Mutations in an antibody Fv against bacterial large ribosomal subunit protein uL29

Target, uL29: MNADELRSLEVVDLEAKVKALEEDLFKVRFQHATAQLSDTSKIGKAKRLLARARTLLAERKAAAAS

Starting Fv, with VH and VL each numbered sequentially: VH: EVKLQESGPGLVAPSQSLSITCTVSGFSLTDYDVNWVRQPPGKGLEWLGMIDLDGDAYYNSALKSRLSISKDNSKSQVFLKMNSLQTDDTARYYCARFEVGDGNKLTTYWGQGTSVTVSS VL: DIELTQSPASLAVSLGQRATISCRASKSLTGFAGLMMFWYQQKPGQPPKLLIYLVSNRASGVPDRFWGSGSGTDFTLNIHPVEEEDAATYYCQHIGLDYTTFGAGTKLEIK

This is the structural model for those sequences.
Amino acid sequence: MNADELRSLEVVDLEAKVKALEEDLFKVRFQHATAQLSDTSKIGKAKRLLARARTLLAERKAAAAS
Amino acid sequence: EVKLQESGPGLVAPSQSLSITCTVSGFSLTDYDVNWVRQPPGKGLEWLGMIDLDGDAYYNSALKSRLSISKDNSKSQVFLKMNSLQTDDTARYYCARFEVGDGNKLTTYWGQGTSVTVSS
Amino acid sequence: DIELTQSPASLAVSLGQRATISCRASKSLTGFAGLMMFWYQQKPGQPPKLLIYLVSNRASGVPDRFWGSGSGTDFTLNIHPVEEEDAATYYCQHIGLDYTTFGAGTKLEIK
């Protein structure tokens, strides 16, 4: 739940963070799919953080275009 | 142990709505996503959408305006609604869990599917 | 979203020979996204059965004669030696973060 940390990023850094969070979610899903994930709540946490980052990026891009 | 089963109307008239229920057992809807896939007779698989563990739904962009997916975690049920049916919506409708890593068996889990025919 | 193009649409293979089925992604899949490729076997009247998950891992109960490989845009399912029970339609699947896509399928016949 690092919404404040996400808000502090410039657009280009937020874009890079979104890609990193996508990779993290794929990694967690890979671990779950191969029975390597002991804590399945990590899937939901990764999804929520990625969704928040994507929303902030969309808001920043909309603001920049206006 | 992990099971999914679809229940639907069988026959639906054109322009009407489709409602299908997926009942799951052997896992919690708070831990896994459930996906909907359809297959017209003699044709390939088409993903319709999914609902995630948090209850957020995602849809095939080509069908999004006609689809609604929801769930009731306490009843272990996932619901698919599709509006404005046409004859080319005739298909077998599946619910499925695509995550494989939850025990002794490494596979995806599919219901048997329910046949829906759209005909007047 | 990603499109998957399977080829061929159908093939006939002699018993004991090798079948190779191709799945091409419309964009290069890198990192963990490139690992989210799956292969299914489907026989008439049955739901799809998982053969291969995460590019190259055999699902439970799948014999060694099935194997997958690939990266980037190009992924393959191989069957060797082909046996009579392998007559079926085969699908590739990519699981994205908020979507899933299937190839159009490849029908394998034993000649």

All structures and changes in binding described here come from computation, not experiment.

Trial 1. VL G96V replaces a CDR-L3 glycine that only grazes target F26. Predicted affinity falls, and the starting design remains the incumbent. The variant cannot be placed on the target with confidence, so any crowding by the branched valine is conjecture.

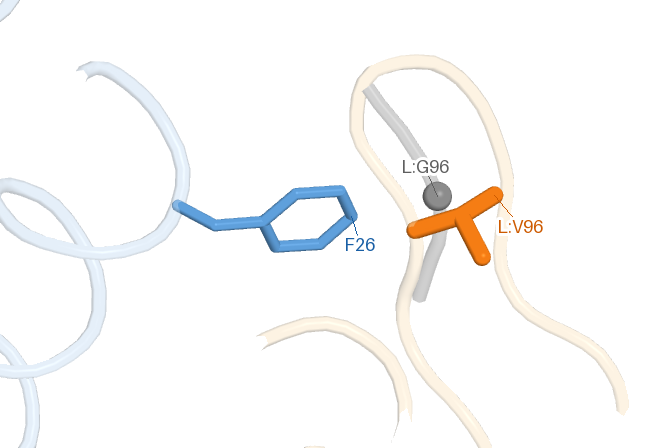
VL G96V beside target F26, with the old side chain in gray, the new one in orange and target residues in blue. In every panel, a dashed line is a polar contact in that particular model; the text goes by what most predictions agree on, which may be fewer bonds.

Trial 2. VH V100Q alters a CDR-H3 valine that brushes target A33, and VL D98E lengthens a CDR-L3 aspartate that just reaches target R54. Predicted affinity is about unchanged, and neither is kept. VL E98 forms a salt bridge with target R54, while VH Q100 only skims target H32 and A33. VL F32 loses its packing against target E23, which may offset the new bridge.

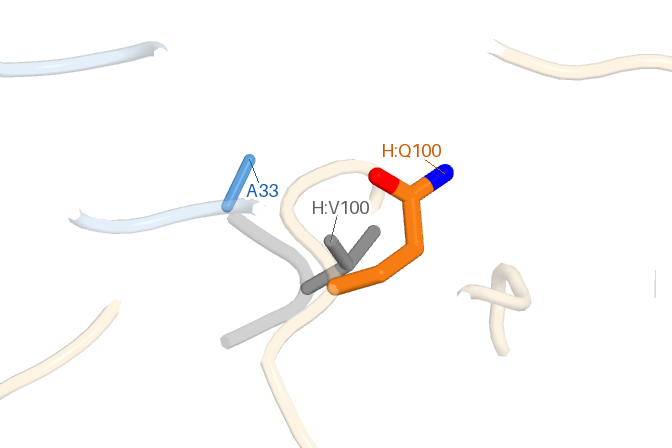
VH V100Q with target A33.

Trial 3. VL G96M puts a long, flexible side chain on the glycine at the edge of target F26. The variant ranks worse and is dropped. No reliable pose emerges, but since methionine lacks valine's branching, bulk or the loss of glycine's backbone freedom seems a likelier cause than branching alone.

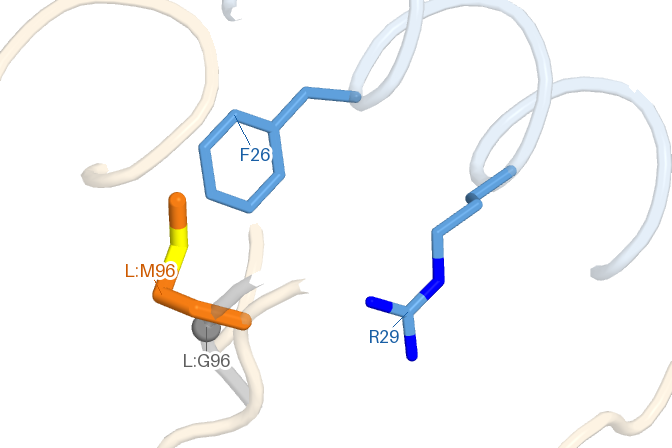
VL G96M laid onto the earlier design's pose, with target F26 and R29.

Trial 4. VH D52W replaces a CDR-H2 aspartate in marginal contact with target K47. Predicted affinity rises, and the variant becomes the incumbent. The tryptophan lies against target L25, R29 and K47, probably because its broad ring suits both leucine and the long hydrocarbon stems of basic residues. Other contacts shift too: VH E99 and VH L106 now press on target F30, while VL L35 loses that packing.

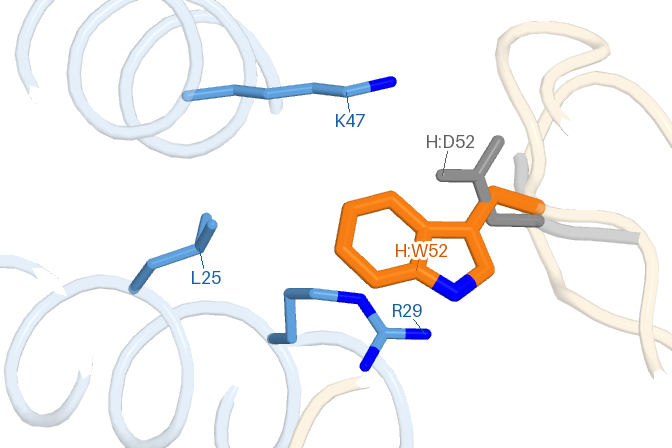
VH D52W with target L25, R29 and K47, the old binder laid onto the new pose.

Trial 5. VH D33E lengthens a CDR-H1 aspartate that forms a salt bridge with target R29. Alongside it, VL F32D replaces a CDR-L1 phenylalanine that sits against target E23, F26, K27 and F30, its backbone hydrogen-bonded to E23. Predicted affinity is far lower, and both are discarded. The model finds no dependable pose. Exchanging a ring for a charge beside two phenylalanines and a glutamate is plausibly costly, though neither mutation is tested alone.

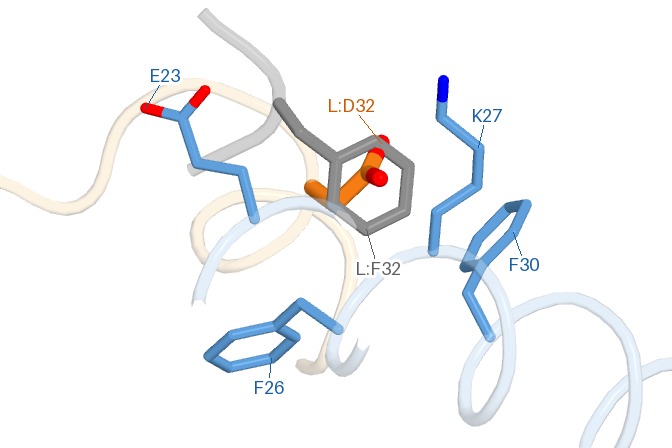
VL F32D with target E23, F26, K27 and F30.

Trial 6. VH E99D shortens the CDR-H3 glutamate resting on target F30. The mutation is computed to be unfavorable, so the incumbent stands. Aspartate holds no lasting contact, and VH L106 loses its packing with target F30 and T34. A hydrogen bond from the VH D31 backbone to target H32 also disappears. As the charge is unchanged, lost reach is the likely cause.

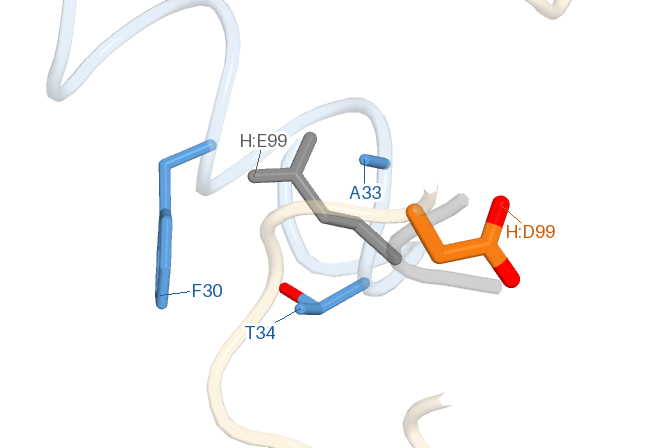
VH E99D with target F30, A33 and T34.

Trial 7. VH Y32R replaces a CDR-H1 tyrosine lying against target H32 and A33. The variant is predicted to bind better and takes over as the incumbent. Arginine hydrogen-bonds to the backbone of target H32, suggesting that a long hydrogen-bond donor serves this spot better than ring packing.

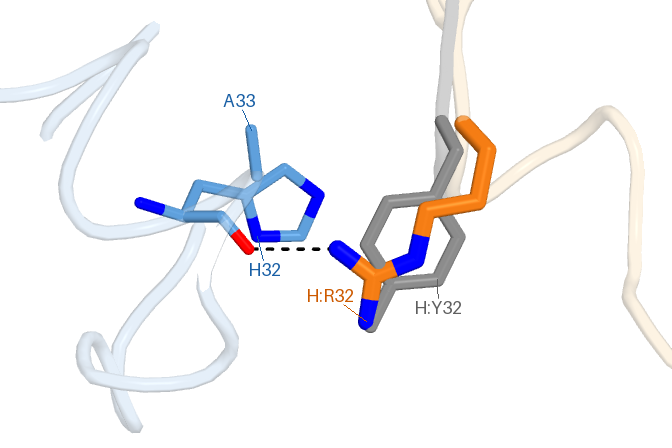
VH Y32R with target H32 and A33.

Trial 8. VH E99M removes the charge resting on target F30, and VL G96E adds one at the glycine bordering target F26. The pair ranks about level with the incumbent and is not adopted. Methionine keeps the F30 contact, the new glutamate only grazes F26, and VL I95 gains packing against F26. A benefit at one site may cancel a cost at the other, or both may be neutral.

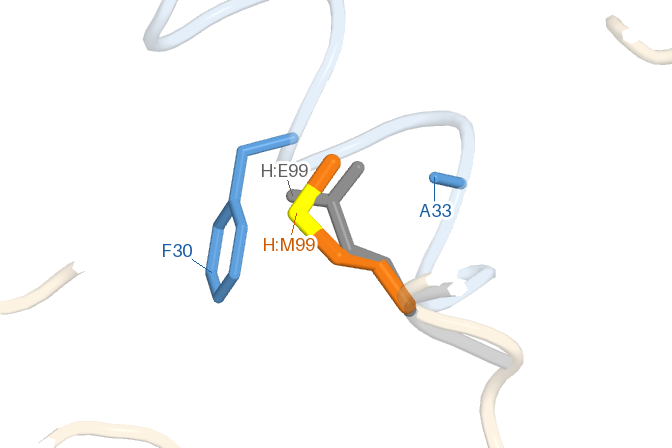
VH E99M with target F30 and A33.

Trial 9. VL A33S adds a hydroxyl to a CDR-L1 alanine in faint contact with target F26. Predicted affinity holds roughly steady, and alanine stays. The serine is equally peripheral, which may explain the result, although VL F32 loses its backbone hydrogen bond to target E23.

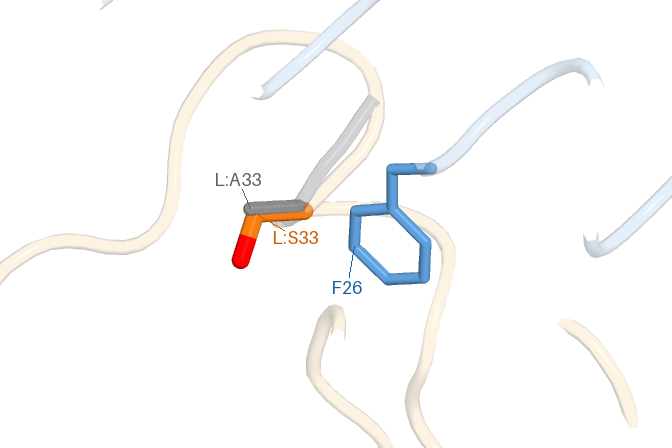
VL A33S with target F26.

Trial 10. VH R32K replaces the arginine bonded to the backbone of target H32, and VL I95W enlarges a CDR-L3 isoleucine that brushes target F26. Predicted affinity falls, and neither is carried forward. Tryptophan meets target F26 and F30, but lysine scarcely reaches H32, and VH L106 loses its packing against F30. These losses may outweigh the new aromatic contact, with each mutation's share unknown.

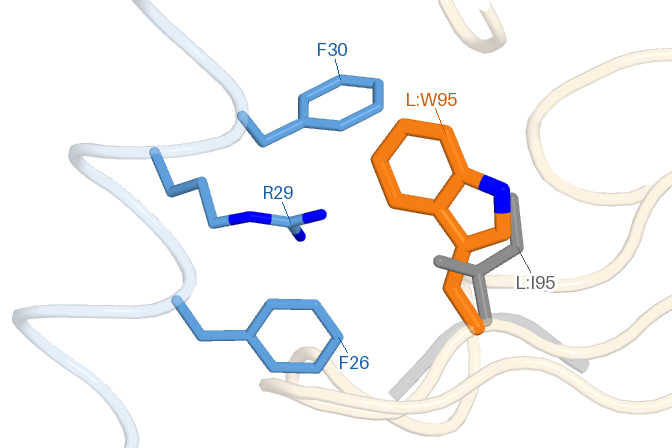
VL I95W with target F26, R29 and F30.

Trial 11. VH D54Y replaces a CDR-H2 aspartate that forms a salt bridge with target K47. The variant is predicted to bind far worse and is set aside. Tyrosine lies along target I43, G44 and K47 and hydrogen-bonds to the G44 backbone. This wider contact apparently cannot make up for the lost charge pair.

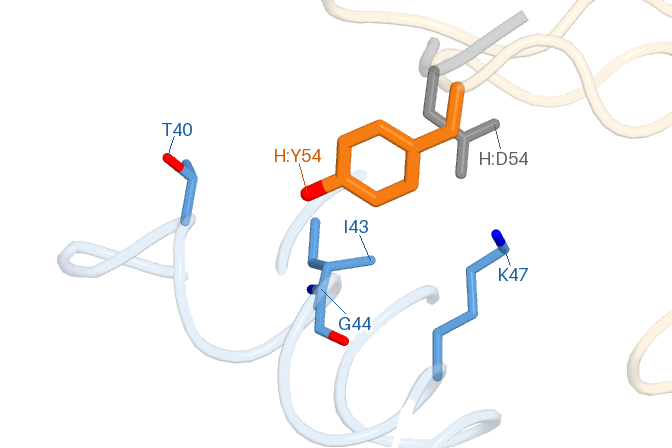
VH D54Y with target T40, I43, G44 and K47.

Trial 12. VH E99L replaces the glutamate against target F30, and VL D98E extends an aspartate that now has no persistent target contact. Predicted affinity is higher, and both enter the incumbent. Leucine keeps the F30 contact, and VL E98 forms a salt bridge with target R54. A nonpolar partner should suit the ring, and the longer acid can reach the arginine. VL D98E brings no net gain in trial 2, which hints at a role for leucine, but neither trial isolates either mutation.

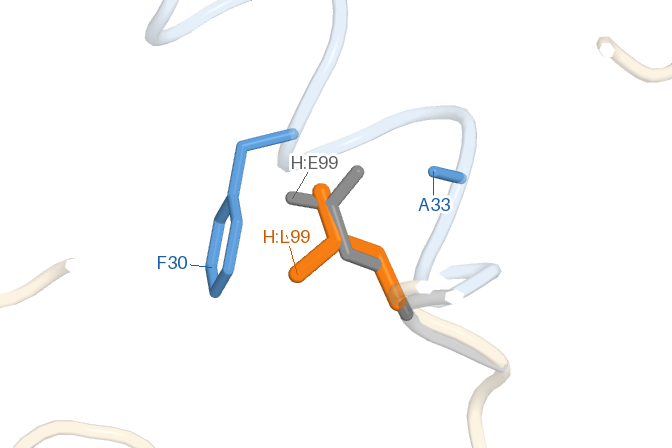
VH E99L with target F30 and A33.

Trial 13. VH L53F enlarges a CDR-H2 leucine resting on target T40. The mutation is computed to be about neutral and is not kept. Phenylalanine contacts target H32 and I43 instead, and VH M50 meets target R29. However, VH R32 loses a hydrogen bond to target H32 and VH W52 loses its packing with target L25, so gains and losses seem to balance.

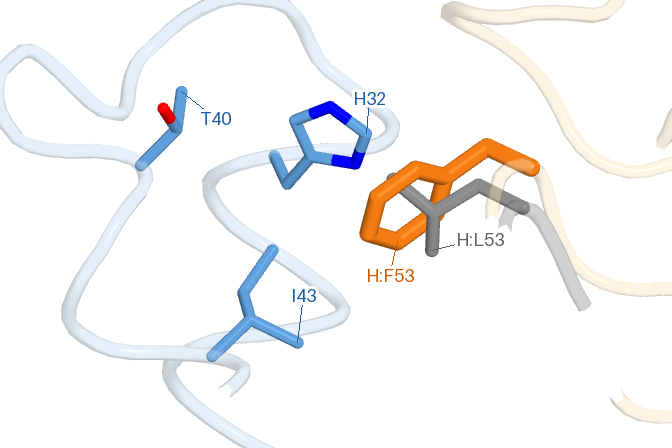
VH L53F with target H32, T40 and I43.

Trial 14. VL G96Y places an aromatic ring on the glycine that skims target F26. The variant ranks worse, and glycine is retained. Tyrosine lies against target E22 and F26 and hydrogen-bonds to E22. Some contacts appear elsewhere, but VH W52, VH L106 and VL F32 lose packing with target L25, T34 and F30, respectively. The ring probably fits only by unsettling the surrounding interface.

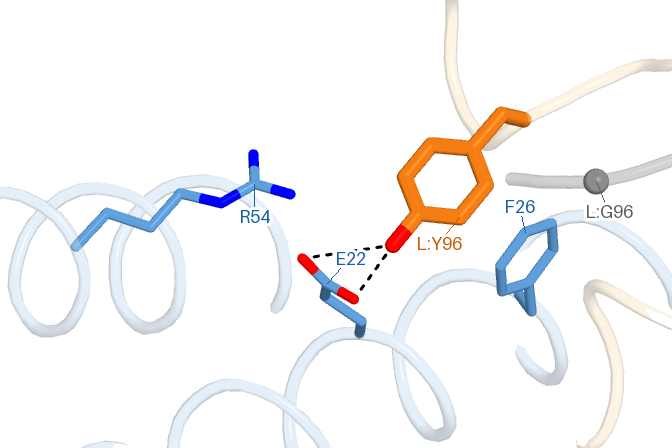
VL G96Y with target E22, F26 and R54.

Trial 15. VL M36V shortens a CDR-L1 methionine spanning target F26 and F30. With it, VL L97I reshapes a CDR-L3 leucine that contacts target E22, L25 and F26, its backbone hydrogen-bonded to target R29. Predicted affinity is lower, leaving the incumbent in place. Isoleucine preserves the leucine's contacts, whereas valine reaches F26 but not F30. That loss is the likelier cause, despite new VH contacts with target H32 and A33, though the mutations are not separated.

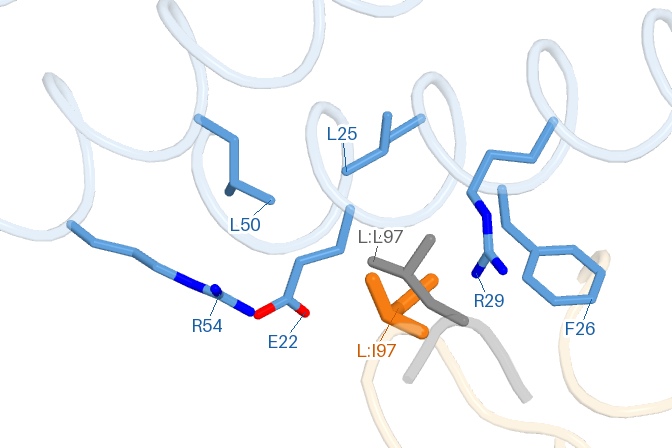
VL L97I with target E22, L25, F26, R29, L50 and R54.

Trial 16. VH L53F, at the leucine against target T40, is combined with VL A33S, at an alanine now without stable target contact. The pair is predicted to bind about as well as the incumbent, which stays. Phenylalanine again meets target H32 and I43, with the same losses as in trial 13, and serine remains disengaged, apparently adding nothing.

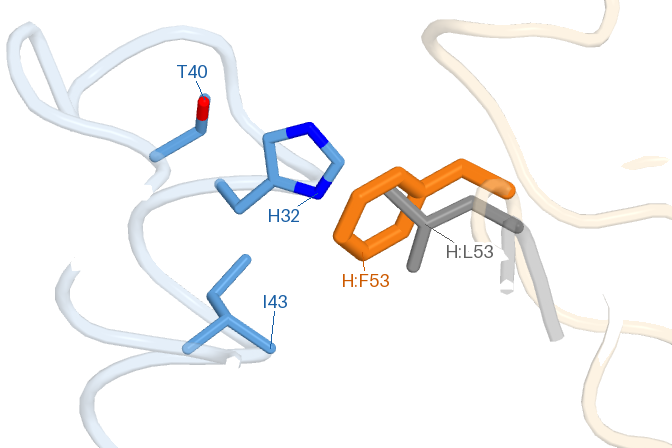
VH L53F in the paired variant, with target H32, T40 and I43.

Trial 17. VL G34S changes a CDR-L1 glycine that makes no consistent contact with the target. Predicted affinity is essentially the same, and the mutation is not adopted. Serine finds no partner either, presumably because it lies too far from the target.

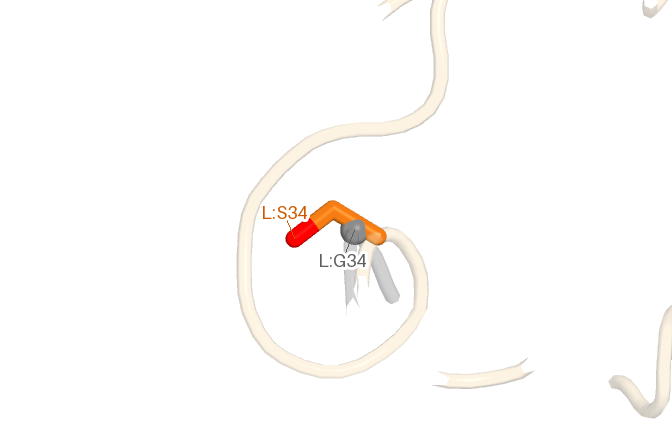
VL G34S, with no target residue close enough to be drawn.

The best design is the incumbent from trial 12, carrying VH Y32R, VH D52W, VH E99L and VL D98E. It is predicted to bind far better than the starting Fv, and its interface is modelled with moderate confidence.

Final Fv: VH: EVKLQESGPGLVAPSQSLSITCTVSGFSLTDRDVNWVRQPPGKGLEWLGMIWLDGDAYYNSALKSRLSISKDNSKSQVFLKMNSLQTDDTARYYCARFLVGDGNKLTTYWGQGTSVTVSS VL: DIELTQSPASLAVSLGQRATISCRASKSLTGFAGLMMFWYQQKPGQPPKLLIYLVSNRASGVPDRFWGSGSGTDFTLNIHPVEEEDAATYYCQHIGLEYTTFGAGTKLEIK

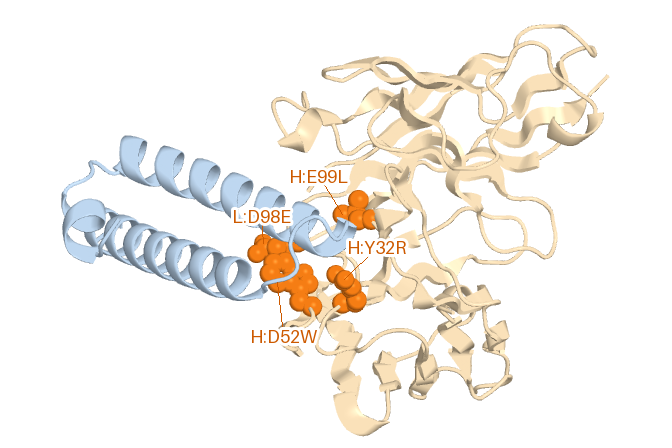
The final complex, with the target in pale blue, the binder in pale orange and side chains that differ from the start as orange spheres.

The predictions favor nonpolar cover for the target's helical face around F26 and F30. Aromatic VL F32 and long VL M36 span both rings, VL I95 and VL L97 meet F26, and VL L54, VH L99 and VH L106 meet F30. Nearby, a broad ring at VH 52 suits target L25, R29 and K47.

Around this patch, the favored design pairs acids with the target's basic residues: VH D33 with R29, VH D54 and VH D56 with K47, and VL E98 with R54. The evidence is clearest for VH D54. At VH 32, arginine is preferred, donating a hydrogen bond to the backbone of target H32.

The predictions argue against bulky hydrophobic or aromatic residues at VL 96, a short acid at VH 99, and trading the VH D54 salt bridge for packing. Paired mutations also caution, less directly, against a charge at VL 32 or a shorter side chain at VL 36. Serine at VL 33 or VL 34 and phenylalanine at VH 53 offer no computed advantage.